# Nanobody substitutions against a Halomicrobium heavy-metal-associated protein

The target is a heavy-metal-associated protein from Halomicrobium.

Target sequence: MSKFIIDVDGMVCRNCEEMVEEEIANQCCIETVAADAPADEVAVAGPVSAIESVVETIESLGYTVED

Starting nanobody, the binder (numbered sequentially): QVQLQESGGGLVAAGGSLRLSCAASGNIDSISTLGWYRQAPGKERELVASIVIGRATVYADSVKGRFTISRDNAKNTVYLAMASLKPEDTAVYYCAAIESERDPDTGLPYPTKAYWGQGTQVTVSS

Predicted structure:
Amino acid sequence: MSKFIIDVDGMVCRNCEEMVEEEIANQCCIETVAADAPADEVAVAGPVSAIESVVETIESLGYTVED
Amino acid sequence: QVQLQESGGGLVAAGGSLRLSCAASGNIDSISTLGWYRQAPGKERELVASIVIGRATVYADSVKGRFTISRDNAKNTVYLAMASLKPEDTAVYYCAAIESERDPDTGLPYPTKAYWGQGTQVTVSS
């Protein structure tokens, strides 16, 4: 179990945060997720094995994840 | 097979900086993630920072804003720049390379194999 932060560009409203949070929370074994649009961050508590799937989920919603 | 060689560890005073390097060799075409993990005595190995190649950088909450991961594609080398070091950052730091596959039901990636370096000790004194 780890707490990790992903930098995300393009979240501009509260509904954007909720969509990101909902889609990530549906994945196996995610304990918590918090999207913070003003900070351009998504914070996740979950297994490190979920990192790639979380990143891909954010991209599929149309947001840019910083490389 | 992928081989990983860490370097750059050492003893540093609190508030100081250090830069770790990890040279990757072998067949890296299947590697989706390169990253740094650490393990302090009596604790579990934990994520420090990771690059999802071509997509993202990811940081542990505890190091965000102080550590920077980067990659030099020309040399197949990943770096961890550590600043504002604290005694709690003391650990053996491991480089890791991750292979992933796609789940046929969800289409999402999941890790299938990890390659690890031998580790490099970082000690932060007060």

All structures and binding changes here are computed predictions, not measurements.

## Step 1: G107A and L108F

In the binder's CDR3 loop, Gly107 grazes target Glu56, and Leu108 rests against target Ser53 and Glu56. What happens when G107A and L108F enlarge both?

Result: The modelled interaction gets much weaker. Ala107 still only grazes Glu56, while Phe108 keeps Glu56 but loses Ser53. The ring may fit this polar helix poorly, or the loop may need glycine's flexibility.

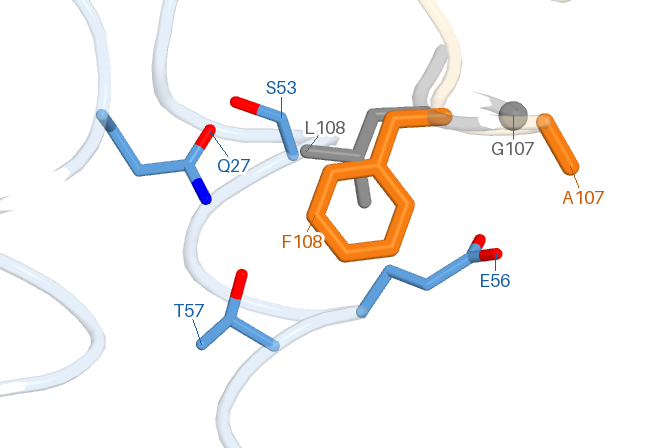
G107A and L108F near target Ser53 and Glu56, with old side chains gray, new ones orange and target residues blue. Here and below, any dashes link polar atoms that lie close in one sampled model; the text goes by what most predictions agree on, which may be fewer bonds.

## Step 2: R55W

Binder Arg55, in CDR2, packs against target Glu56 and Glu59 and forms salt bridges with both. How does R55W compare?

Result: This substitution is predicted to weaken binding. Trp55 lies against target Val55, Glu56 and Glu59, and binder Thr33 gains packing with target Glu52, but both salt bridges disappear. Extra packing apparently cannot replace charge pairing on this acidic helix.

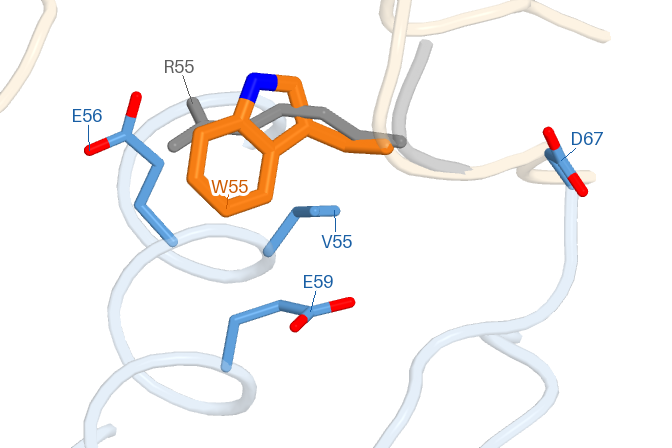
R55W beside target Val55, Glu56 and Glu59.

## Step 3: I51V, G54N, T57V and V58F

In CDR2, binder Ile51 has no steady target contact and Gly54 brushes target Asp67. Binder Thr57 touches Asp67 and shares a backbone hydrogen bond with target Glu66, while binder Val58 sits against target Phe4, Ile6 and Ile51. What do I51V, G54N, T57V and V58F do together?

Result: Predicted binding is far weaker, and the variant has no reliable pose. Phenylalanine may overfill the hydrophobic patch that valine occupies, but any of the substitutions could contribute.

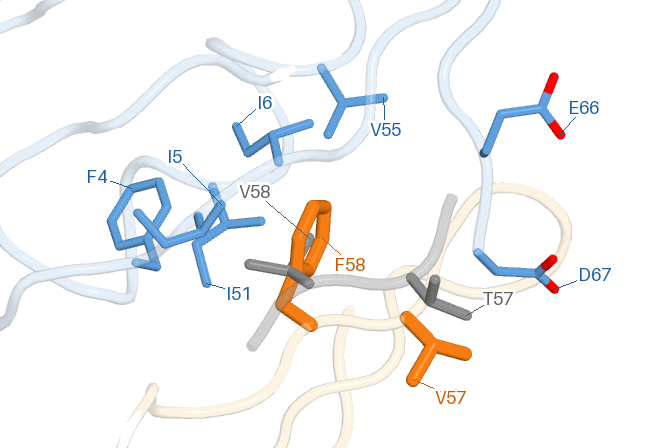
V58F and T57V with target Phe4, Ile6, Ile51, Glu66 and Asp67.

## Step 4: R55Y, Y59W, L108G and P111K

Binder Arg55 pairs with target Glu56 and Glu59, and binder Tyr59 makes a backbone hydrogen bond to target Ile5. In CDR3, Leu108 contacts target Ser53 and Glu56, and Pro111 contacts target Ser49. What follows from R55Y, Y59W, L108G and P111K?

Result: The modelled interaction weakens sharply, leaving the binder's placement uncertain. Removing Arg55's charge along with two CDR3 packing side chains is a plausible cause, though their shares cannot be separated.

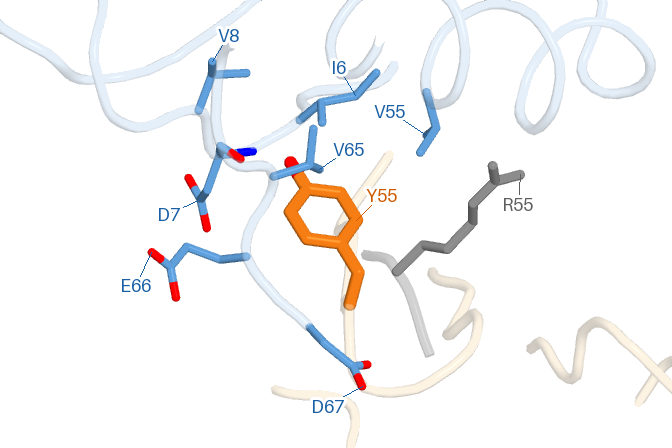
R55Y, with the variant laid onto the earlier pose, near target Val55, Val65 and Asp67.

## Step 5: T33S and T57K

Binder Thr33, in CDR1, hydrogen-bonds to target Glu52. Binder Thr57 bonds to the backbone of target Glu66 and rests on Asp67. How does the design respond to T33S and T57K?

Result: The pair is predicted to strengthen binding and becomes the running best. Ser33 keeps the bond to Glu52. Lys57 makes its backbone bond with target Asp7 instead and packs against Asp7 and Asp67, while binder Arg55 loses its packing with target Glu56. A positive charge probably suits these acidic neighbours, but neither substitution is tested alone.

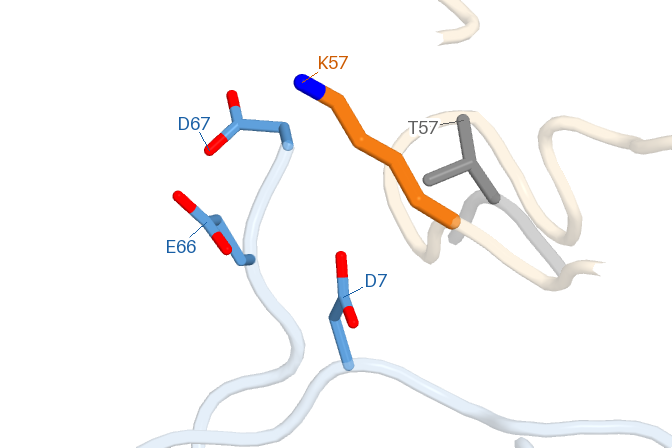
T57K among target Asp7, Glu66 and Asp67.

## Step 6: S32H and K57Y

Binder Ser32, in CDR1, hydrogen-bonds to target Glu52. Binder Lys57 lies against target Asp7 and Asp67, bonding to Asp7's backbone. What is the effect of introducing rings with S32H and K57Y?

Result: Modelled binding becomes much weaker than in the running best, and no trustworthy pose emerges. Histidine may be too bulky for serine's place, and tyrosine gives up a positive charge beside two aspartates.

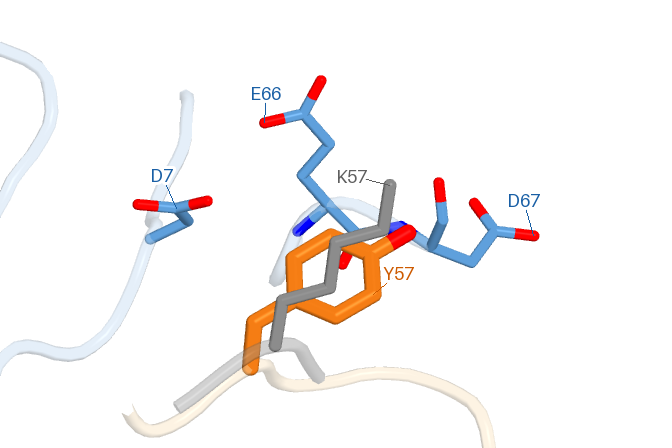
K57Y, with the variant laid onto the earlier pose, beside target Asp7, Glu66 and Asp67.

## Step 7: L108R

In the running best, binder Leu108 touches target Gln27 and Ser53. What does the longer, charged side chain of L108R do?

Result: Predicted binding is essentially unchanged, so the running best keeps leucine. Arg108 retains Gln27, loses Ser53 and hydrogen-bonds to target Thr57. Binder Arg55 regains packing with target Glu56, but binder Ser33 loses its bond to target Glu52. The gains and losses seem to cancel.

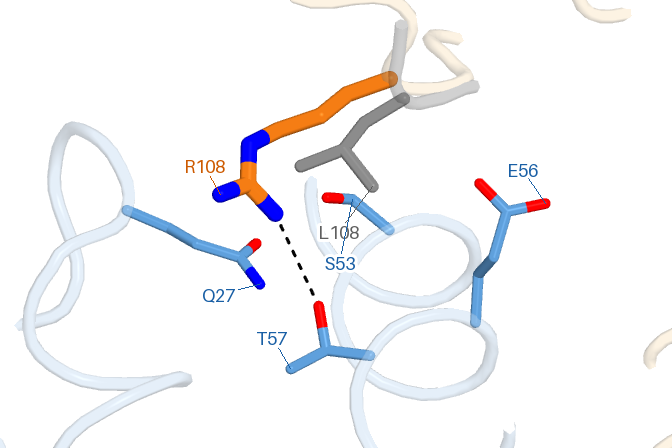
L108R with target Gln27, Ser53 and Thr57.

## Step 8: P111K

Binder Pro111 sits against target Ser49. The target is rich in acidic residues, so what does the added positive charge of P111K bring?

Result: The modelled interaction gets far weaker. Lys111 finds no steady partner, binder Ser33 loses its bond to target Glu52, and binder Leu108 leaves target Ser53. These wider losses suggest that proline's rigid ring holds CDR3 in shape as well as touching the target.

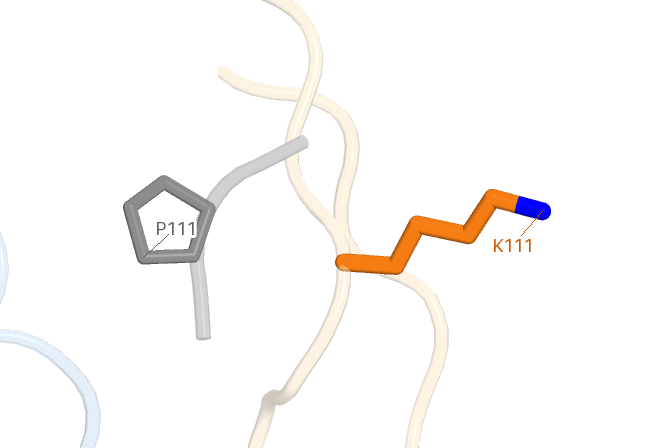
P111K, with the old binder laid onto the new pose and no target residue close enough to draw.

## Step 9: R55G and K57M

Binder Arg55 now forms a salt bridge with target Glu59 and meets target Asp67 through packing and a backbone hydrogen bond. Binder Lys57 contacts target Asp7 and Asp67. What happens with R55G and K57M?

Result: Together they are predicted to weaken binding greatly. Gly55 merely brushes Asp67. Met57 keeps the backbone bond to Asp7 but loses the packing against both aspartates. Stripping positive charges and their contacts from this acidic region is the likely cost.

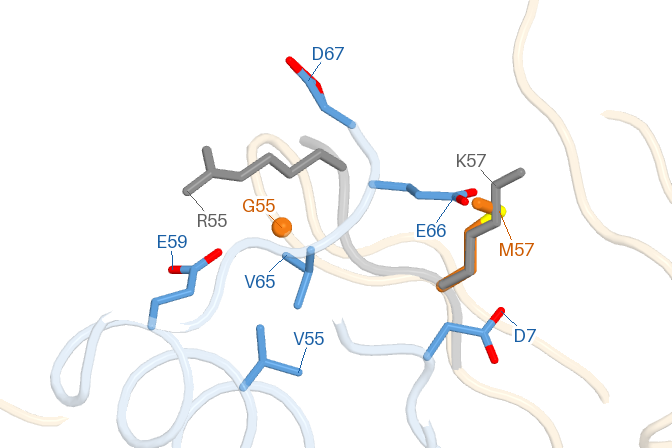
R55G and K57M near target Asp7, Glu59 and Asp67.

## Step 10: A56K

Binder Ala56, in CDR2, nestles against target Val55 and Val65. What does A56K do at this hydrophobic contact?

Result: The modelled interaction gets stronger, and A56K joins T33S and T57K in the running best. Lys56 keeps both valine contacts, forms a salt bridge with target Glu59 and hydrogen-bonds to Val65's backbone. Binder Arg55 gives up its own bridge to Glu59, and binder Ile53 gains contact with target Glu52. Lysine probably suits the site because its hydrocarbon stem covers the valines while its charged tip reaches polar partners.

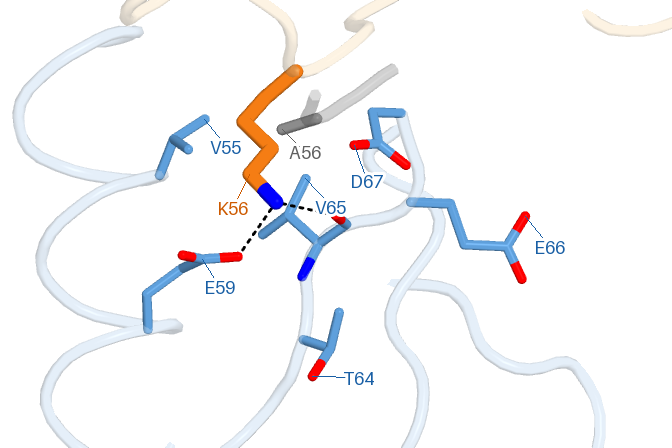
A56K with target Val55, Glu59 and Val65.

## Step 11: R55K, K56R, G107D and P109G

Binder Arg55 now forms a salt bridge with target Asp67, and binder Lys56 engages target Val55, Glu59 and Val65. In CDR3, Gly107 skims target Glu56, and Pro109 lies against target Glu52, Ser53 and Glu56. How do R55K, K56R, G107D and P109G fare?

Result: Predicted binding weakens severely, with no dependable pose. The CDR2 swaps preserve charge but alter shape. Asp107 may repel Glu56, and Gly109 gives up proline's rigidity and packing surface. No single cause is isolated.

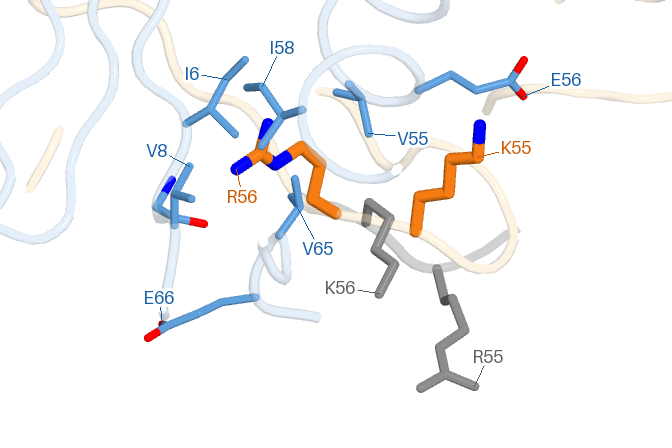
R55K and K56R, with the variant laid onto the earlier pose, near target Val55, Glu56 and Val65.

## Step 12: V52L, I53V, K57N and Y59F

In CDR2, binder Val52 and Ile53 both press on target Glu52 and Val55, with Ile53 also reaching target Glu56. Binder Lys57 touches target Asp67, and binder Tyr59 bonds to the backbone of target Ile5. What comes of V52L, I53V, K57N and Y59F?

Result: The modelled interaction is much weaker, and the binder cannot be placed with confidence. Although three substitutions are conservative, resizing side chains against the helix may spoil a close fit. Losing Lys57's charge could also matter.

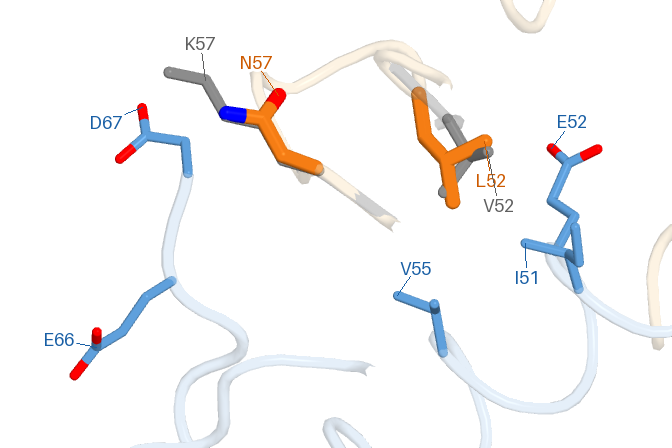
V52L and K57N with target Glu52, Val55 and Asp67.

## Step 13: S32T and S33Y

Binder Ser32 and Ser33 each hydrogen-bond to target Glu52. S32T and S33Y keep the hydroxyl groups on larger side chains. How does binding respond?

Result: The pair is predicted to weaken binding substantially, and the pose is unresolved. Space around Glu52 may be tight. Threonine fits at binder position 33 in the starting design, but tyrosine carries its hydroxyl much farther out, and Thr32's added methyl could also interfere.

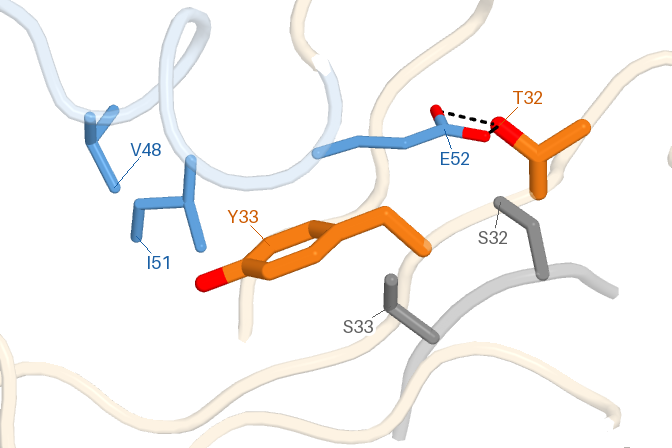
S32T and S33Y near target Val48, Ile51 and Glu52.

## Step 14: V52A, I53V, Y59F and P109I

Binder Val52, Ile53 and Pro109 all contact target Glu52. The first two also touch target Val55, the last two target Glu56, and Pro109 target Ser53. Binder Tyr59 bonds to target Ile5's backbone. What do V52A, I53V, Y59F and P109I change?

Result: Modelled binding gets far weaker. Ala52 only grazes target Ile51 and Glu52, Val53 retains just Glu52, and binder Lys56 loses its bond to target Val65. Phe59 and Ile109 keep their predecessors' contacts, so thinner CDR2 packing is the most visible explanation, though an unproven one.

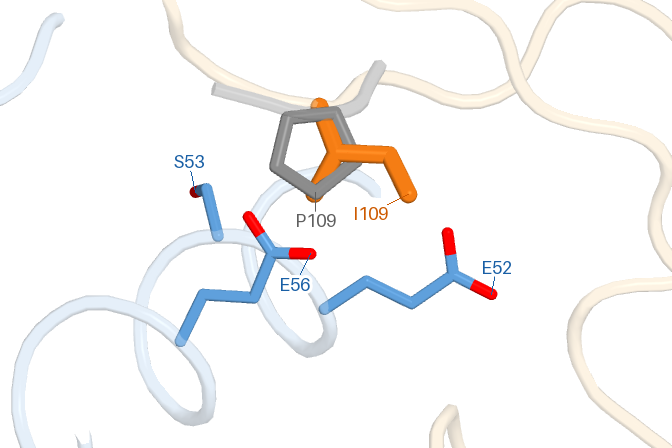
P109I against target Glu52, Ser53 and Glu56.

## Step 15: G54D, I98F, D105Y and L108R

Binder Gly54 in CDR2 and Asp105 in CDR3 have no steady target contacts. Also in CDR3, Ile98 brushes target Glu52 and Leu108 rests on target Ser53. What is the outcome of G54D, I98F, D105Y and L108R?

Result: The modelled interaction gets stronger, and all four substitutions enter the running best. Arg108 lies against target Gln27, while Asp54, Phe98 and Tyr105 make no steady contacts, and binder Ser33 loses its bond to target Glu52. The contacts do not explain the gain. L108R alone is neutral in step 7, on an earlier design, so it cannot simply take the credit.

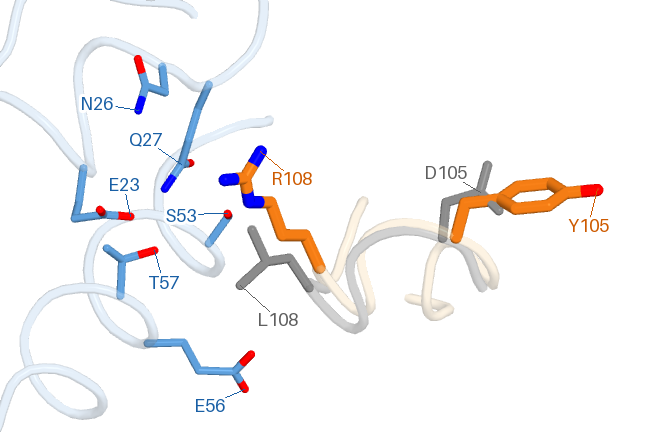
L108R and D105Y near target Glu23, Asn26, Gln27 and Ser53.

## Step 16: S32F and S33R

Binder Ser32 still hydrogen-bonds to target Glu52, which binder Ser33 now only skims. What happens when S32F and S33R place a ring and a positive charge here?

Result: Predicted binding becomes much weaker, with no convincing pose. Arginine could in principle pair with Glu52, but phenylalanine cannot make serine's hydrogen bond, and both probably crowd the site.

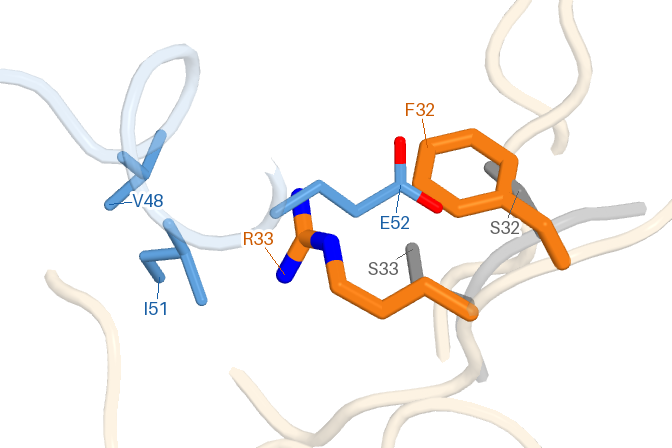
S32F and S33R, with the variant laid onto the earlier pose, near target Val48, Ile51 and Glu52.

## The overall best design

The design from step 15 carries T33S, G54D, A56K, T57K, I98F, D105Y and L108R. Its interface is modelled with confidence, and it is predicted to bind much more strongly than the starting nanobody.

Final sequence: QVQLQESGGGLVAAGGSLRLSCAASGNIDSISSLGWYRQAPGKERELVASIVIDRKKVYADSVKGRFTISRDNAKNTVYLAMASLKPEDTAVYYCAAFESERDPYTGRPYPTKAYWGQGTQVTVSS

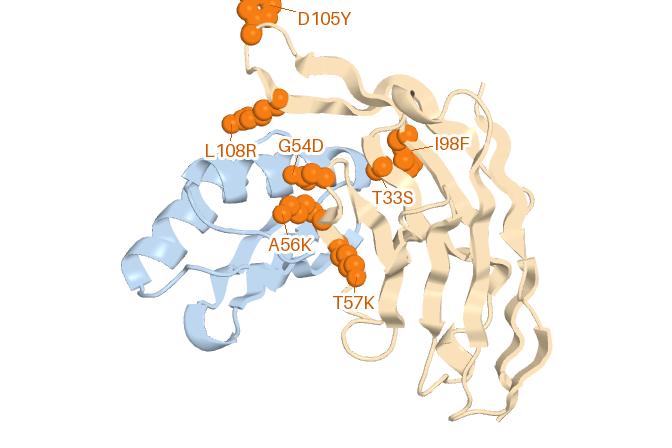
The whole final complex, with the target pale blue, the binder pale orange and side chains that differ from the start as orange spheres.

## What the target wants from a binder

The predictions favor long, positive side chains at binder positions 55 to 57, facing target Glu59 and Asp67. Lys56 has the clearest support, combining valine packing with a salt bridge. Arg55 and Lys57 both end up against Asp67, with Lys57's backbone bonded to target Glu66.

Around target Glu52, the predictions favor a small hydroxyl-bearing residue at binder position 32 and a small neighbour at 33. They also favor keeping binder Val52, Ile53 and Pro109 along that helix, Val58 on target Phe4, Ile6 and Ile51, and especially Pro111 against target Ser49. Binder position 108 accepts leucine or arginine.

Other contacts appear in both the starting and final models but are never tested alone. Binder Tyr59 and Asp61 bond to the backbone of target Ile5 and Lys3, and binder Lys64 pairs with target Asp7 and Glu41. Binder Tyr37, Ser100 and Arg102 meet target Val48, Glu52 and Glu56, respectively.

The predictions argue against bulk at binder positions 32 and 33, removing CDR2's positive charges, resizing its hydrophobic contacts and replacing Pro111, although much of this evidence comes from combined substitutions. Added positive charge appears most useful where it reaches an acidic partner while preserving the existing packing.